Redesigning a minibinder against a DOPA 4,5-dioxygenase

The target was DOPA 4,5-dioxygenase from Acinetobacter, possibly a single domain of it. Its site combined strands, loops and helical residues, with both nonpolar and charged side chains.

Target sequence: MNSRCQSMQYHAHIFFDLEDEQEIICLREHLLHIFPKRIFVGRLLNRAVGPLPKPMFQLEYENVDADYVHQMLSQECLGFSVLIHPILDHEIEAHTTYATWLGVPLELYLDKL

Starting binder, 78 residues: QNPLLSYKQLRAQLEHLKKLVKRIKNPKVKAKYFRKLRVAKYALALAELAGSERGHRRANATIFRTIREAKEAIAAGQ

The two are predicted to dock like this:
Amino acid sequence: MNSRCQSMQYHAHIFFDLEDEQEIICLREHLLHIFPKRIFVGRLLNRAVGPLPKPMFQLEYENVDADYVHQMLSQECLGFSVLIHPILDHEIEAHTTYATWLGVPLELYLDKL
Amino acid sequence: QNPLLSYKQLRAQLEHLKKLVKRIKNPKVKAKYFRKLRVAKYALALAELAGSERGHRRANATIFRTIREAKEAIAAGQ
């Protein structure tokens, strides 16, 4: 196994509209059940924060889990926009050049970075 | 190395950093550190709202480092 970027960390943001909050609560609880503890599942944020334009909750994980997490999100988060990005000092590049979207991409408030 | 400050204490450190950045004379360096300040504010708010202990520690380290760097820039006449 290559050790390239084994310390690389990621955020995945699962965006939702407030009218879907009950569905998102169930999804979050499901992800908590299926992911090991080292994959952090954050609290719901019910408003825009920084560059993030909508309510979301986030996952935090390391590169060793990235393929697994991304596969599971692609299966479990159908119908939701998901932003996947590495945690880098160059935040704009992290959220654009190095980001991946599942579902419909959203326009980020990049001027907040 | 650095103590882990509370979120309230870290917000106070960001205000201190803002005052330091205002003292930087070189406009390119000043703009760089205002950008670092903005990013640090977002990282801290995100960590607190998401309930992330890892995010808290990361924001703490970044804020201390950025304050040290801003002080060094001032001392270097930037």

The binder met the site through its second and third helices and the loop between them. Each mutant was built on the best design so far, the current lead, and compared with it. All structures and outcomes came from computation, not experiment.

The first mutant had asparagine in place of the binder's Tyr42, which packed against the target's Val49, Gly50, Pro51 and Leu113, and lysine in place of Leu46, which lay against target Gln58. It underperformed in silico. The binder shifted position, with Asn42 on target Leu78 and Lys46 lacking a steady partner. Losing two hydrophobic side chains probably undermined the original arrangement.

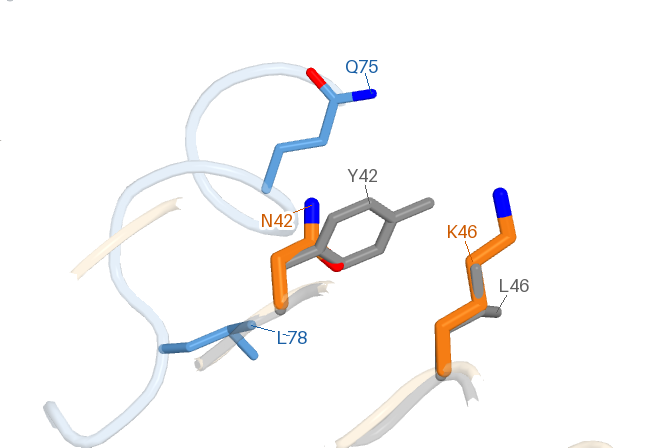
Asn42 and Lys46 (orange) and the superimposed old side chains (gray), with target Gln75 and Leu78 (blue). Only one of the repeated predictions is pictured each time, with dashes for its possible hydrogen bonds; the text follows the consensus of the predictions, so the two can differ.

Arginine in place of Tyr42 came next, with valine in place of Ala59, which had no steady target contact. Computed binding went down sharply, and the binder could not be placed reliably. A charged chain may be a poor substitute for a ring on that largely nonpolar patch, though Val59 could have contributed.

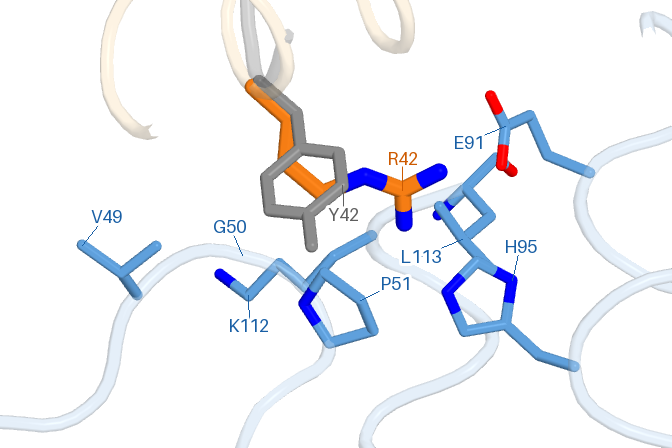
Arginine in place of Tyr42, near target Val49, Pro51 and Leu113.

Another mutant put glutamate in place of the binder's Val39, which packed against target Glu91 and Leu113, and methionine in place of loop residue Ser52, which touched target Phe40 and hydrogen-bonded to Glu60. The pair was computed to be strongly unfavorable, leaving no trustworthy binding arrangement. Glu39 might repel Glu91, and methionine lacks serine's hydroxyl.

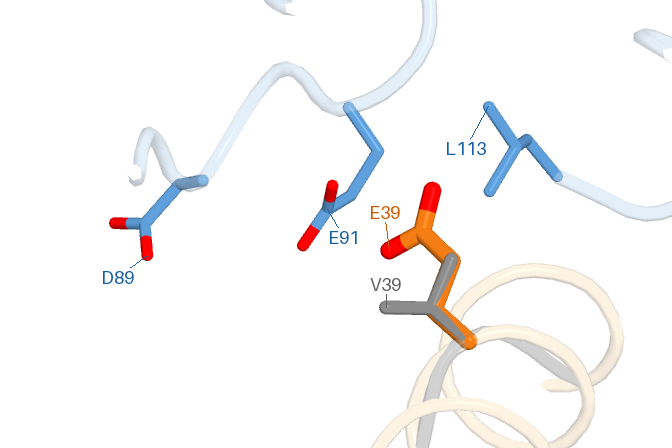
Glutamate in place of Val39, near target Asp89, Glu91 and Leu113.

In the second helix, serine went in place of Ala43, which had no steady partner, and threonine in place of Ala50, which packed against target Gln58 and formed a backbone hydrogen bond with target Arg43. This mutant outperformed in silico and became the current lead. Thr50 kept both contacts and added target Leu45, Ser43 grazed target Glu91, and the binder's Arg58 gained a salt bridge to target Glu60. Threonine's extra bulk may have filled spare room, although neither substitution was tested alone.

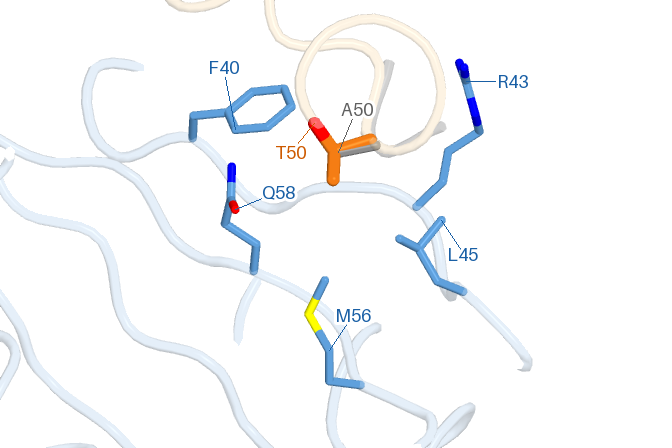
Threonine in place of Ala50, near target Arg43, Leu45 and Gln58.

Methionine in place of Tyr42 was then paired with serine in place of Arg54, a third-helix residue salt-bridged to target Glu62. Computed binding fell steeply, and no dependable placement emerged. Methionine is hydrophobic, but perhaps too flexible to replace a flat ring; serine also gave up a charge pair.

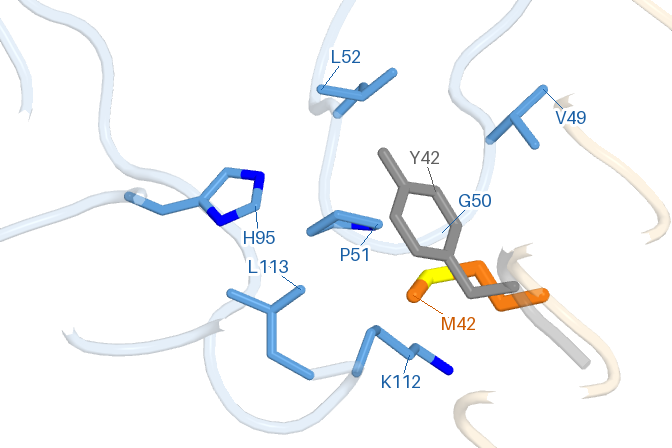
Methionine in place of Tyr42, near target Val49, Pro51 and Leu113.

The next mutant had alanine in place of both Leu46, on target Gln58, and Gly55, which brushed target Glu60. It underperformed badly in silico. The binder settled differently, with neither alanine in steady contact. Lost leucine packing or crowding at position 55 could explain this.

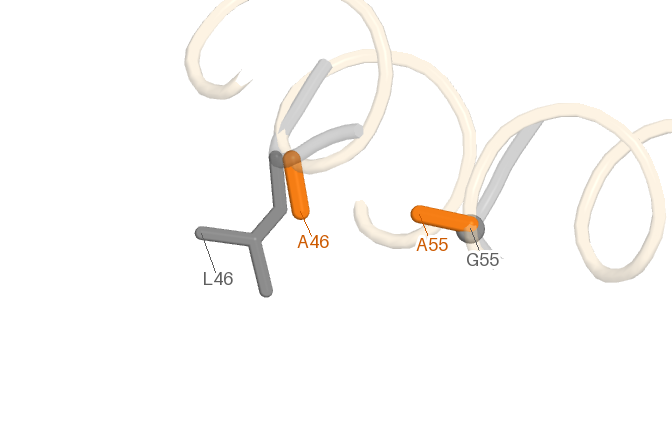
Alanine in place of Leu46 and Gly55.

Aspartate in place of the binder's Gly51, a loop residue lightly touching target Phe40 and Arg43, was combined with serine in place of Arg54. Computed binding was about unchanged, so the current lead stayed. Asp51 formed a salt bridge with Arg43, but the binder lost its bridge to Glu62 and Thr50's backbone bond. Gains and losses may have cancelled. Since Ser54 was tolerated here, Met42 looked the likelier cause of the earlier drop.

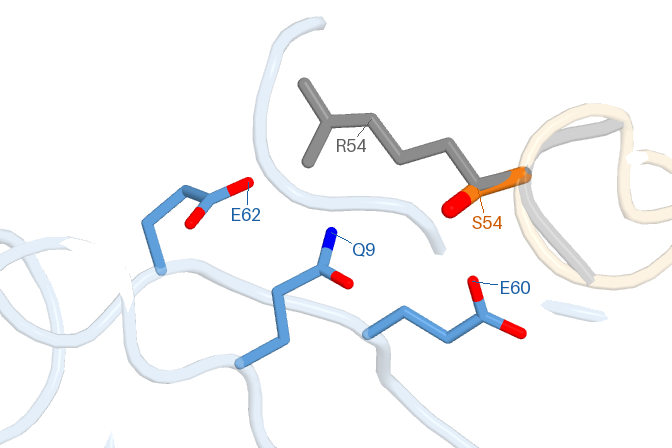
Serine in place of Arg54, near target Gln9, Glu60 and Glu62.

Leucine in place of Tyr42 and valine in place of Arg54 revisited the same nonpolar patch and salt bridge. The combination was computed to be very unfavorable. Of tyrosine's partners, Leu42 kept only target Pro51, while Val54 just skimmed the surface and the binder's Arg38 and Leu46 lost their earlier packing. Leucine was probably too small to span the patch.

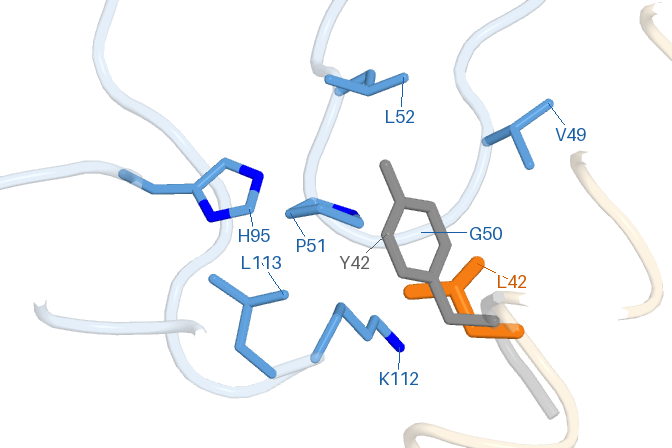
Leucine in place of Tyr42, near target Val49, Pro51 and Leu113.

The binder's Arg38 packed against target Lys112 and hydrogen-bonded to the backbone of Leu113. A mutant with glutamate in its place, and glutamine in place of Gly51, underperformed in silico. Glu38 found no steady partner, plausibly because it cannot donate a hydrogen bond to a backbone oxygen. Gln51 rested on target Arg43, but the binder's Glu48 and Thr50 lost their backbone bonds to that residue.

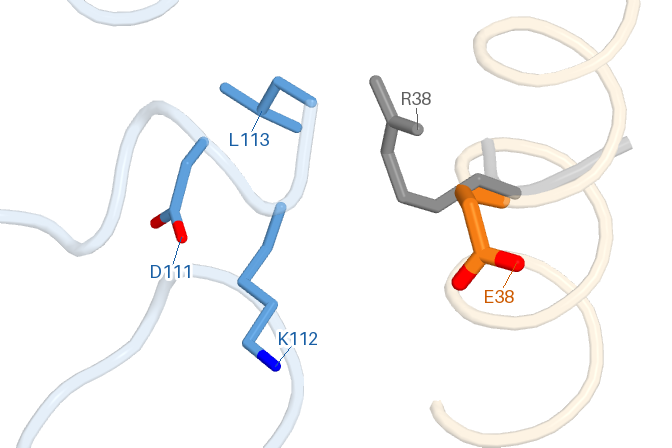
Glutamate in place of Arg38, near target Asp111, Lys112 and Leu113.

Asparagine went in place of the binder's Leu49, which packed against target Leu45 and made a backbone bond to Arg43, and aspartate in place of Ser52, the partner of target Phe40 and Glu60. Computed binding dropped heavily. The binder moved, and neither new residue held a contact. Asparagine probably packed poorly, and aspartate may have repelled Glu60.

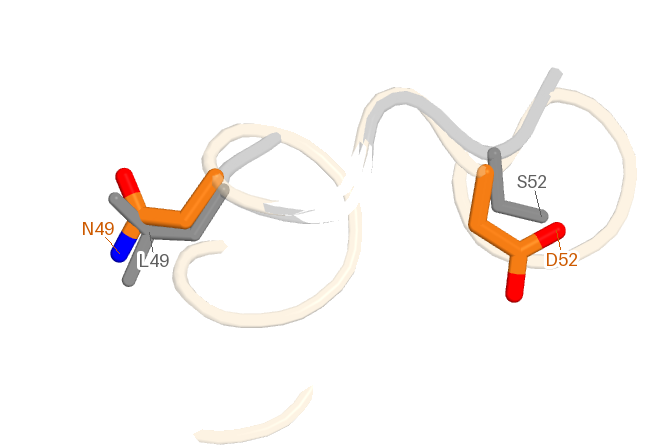
Asparagine in place of Leu49 and aspartate in place of Ser52.

Alanine in place of Gly51 was tried with lysine in place of the binder's Arg65, which only grazed target Asp89. This mutant underperformed severely in silico and had no convincing placement. Such slight contacts do not explain the result, particularly as position 51 had accepted the larger aspartate.

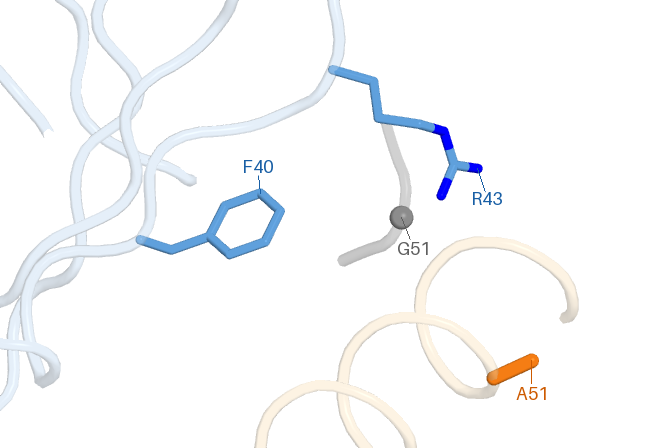
Alanine in place of Gly51, near target Phe40 and Arg43.

Phenylalanine in place of Leu49 accompanied aspartate in place of the binder's Arg58, which hydrogen-bonded to target Gln9 and His11, paired with Glu60 and packed against Ile87. Computed binding hardly moved, and the current lead was retained. Phe49 preserved leucine's contacts, whereas Asp58 merely brushed target Gln9. New packing by Tyr42 on target Leu52 and Arg54 on target Gln9 may have compensated, or Arg58 mattered less than its contacts implied.

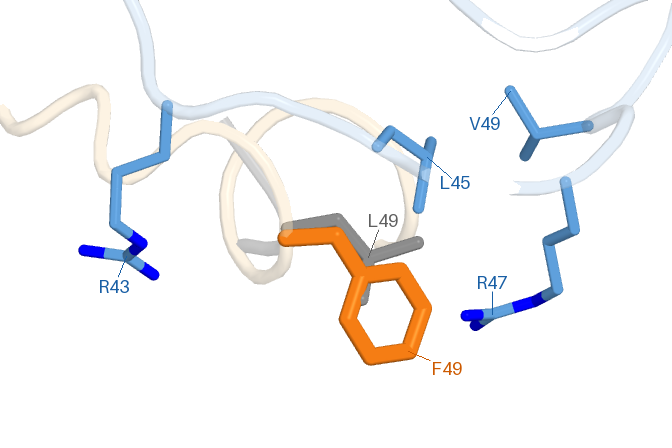
Phenylalanine in place of Leu49, near target Arg43, Leu45 and Val49.

Asparagine was then put in place of both Leu46, on target Gln58, and Arg54, paired with target Glu62. The change was computed to be markedly unfavorable. Asn46 hydrogen-bonded to Gln58, while Asn54 lost the salt bridge and scarcely reached Glu60. The new bond apparently could not make up for the lost nonpolar bulk and charge pair.

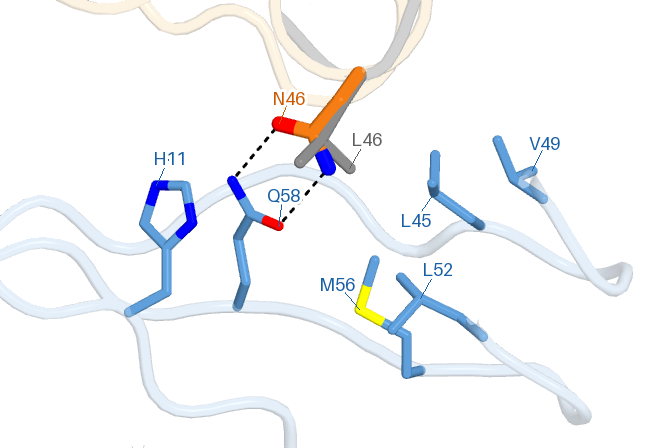
Asparagine in place of Leu46, near target Leu45, Met56 and Gln58.

Lysine in place of the binder's Gln9, a first-helix residue without steady target contact, came with aspartate in place of Glu48, whose backbone bonded to target Arg43. Computed binding went up, making this the current lead. Lys9 had no steady partner either, and Asp48 kept the same bond, so the contacts left the gain unexplained.

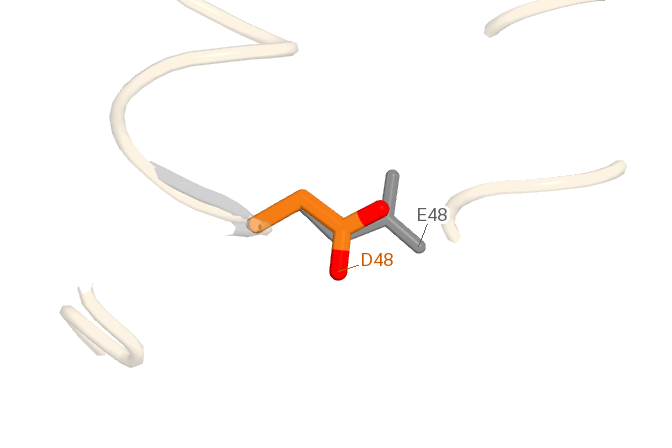
Aspartate in place of Glu48.

Phenylalanine in place of the binder's His16 and glutamate in place of Ala45 changed two residues without steady target contacts. The mutant outperformed in silico and took over as the current lead. Glu45 formed a salt bridge with target Arg47, and both it and Leu49 packed against target Val49. This new charge pair was a plausible cause, although Phe16, still out of contact, might have helped indirectly.

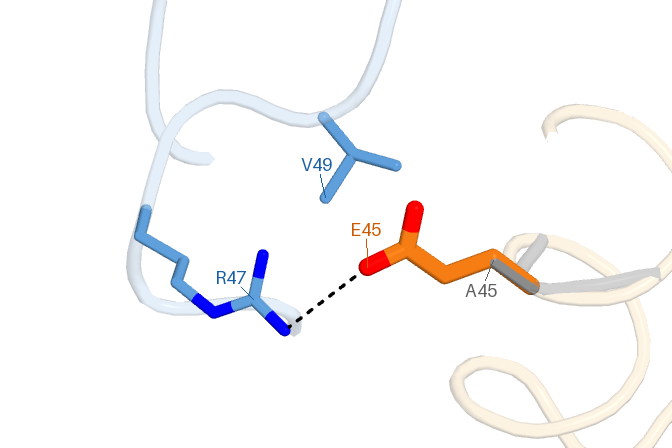
Glutamate in place of Ala45, near target Arg47 and Val49.

Tyrosine in place of the binder's Ser43, which grazed target Glu91, was combined with glutamate in place of Thr50, which contacted target Arg43, Leu45 and Gln58. Computed binding went down substantially. Tyr43 hydrogen-bonded to Glu91 and Glu50 to Gln58, but the binder's Asp48, Ser52 and Arg58 each lost a hydrogen bond. The larger side chains may have disturbed the neighboring fit.

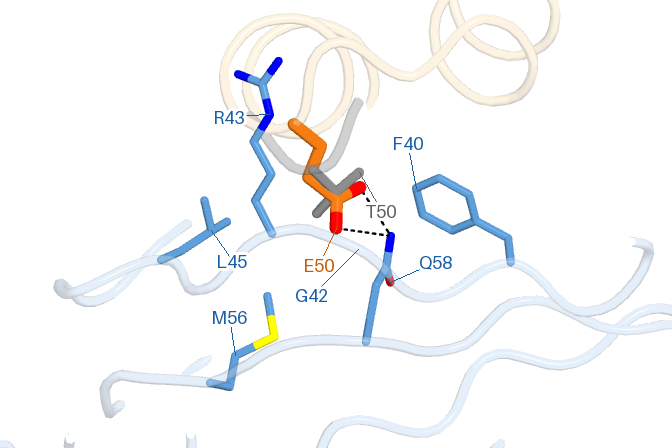
Glutamate in place of Thr50, near target Phe40, Arg43, Leu45 and Gln58.

The best design overall carried Lys9, Phe16, Ser43, Glu45, Asp48 and Thr50. It far outperformed the starting binder in silico, with a confidently predicted interface.

Final binder: QNPLLSYKKLRAQLEFLKKLVKRIKNPKVKAKYFRKLRVAKYSLELADLTGSERGHRRANATIFRTIREAKEAIAAGQ

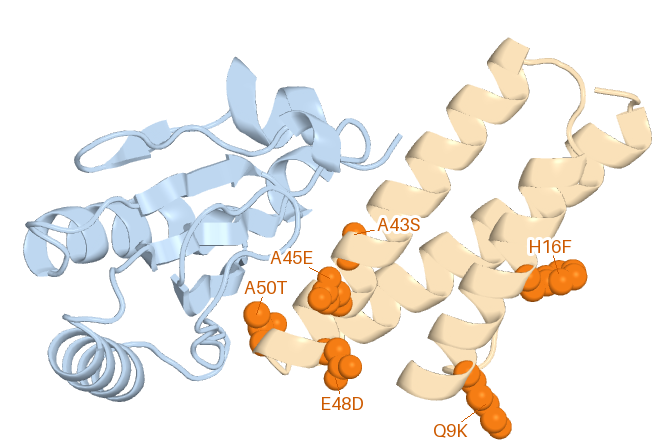
The final complex, with the target pale blue, the binder pale orange and substituted side chains as orange spheres.

Although substitutions always came in pairs, the predictions favored a binder whose second helix carried the interface: tyrosine at 42 across the target's Val49 to Leu52 and Leu113, valine at 39, leucine at 46 against target Gln58, and leucine or phenylalanine at 49 against target Leu45. They also favored arginine at 38 for the target backbone near Leu113, glutamate at 45 for target Arg47, compact threonine at 50, serine at 52 for target Glu60, and intact backbone bonds from positions 48 to 50 to target Arg43. The arginines at 54 and 58 paired with target glutamates, but each was replaceable in one combination. The predictions argued against removing the ring at 42, putting polar side chains at 46 or 49, placing acids at 38, 39 or 52, and enlarging 43 and 50 together.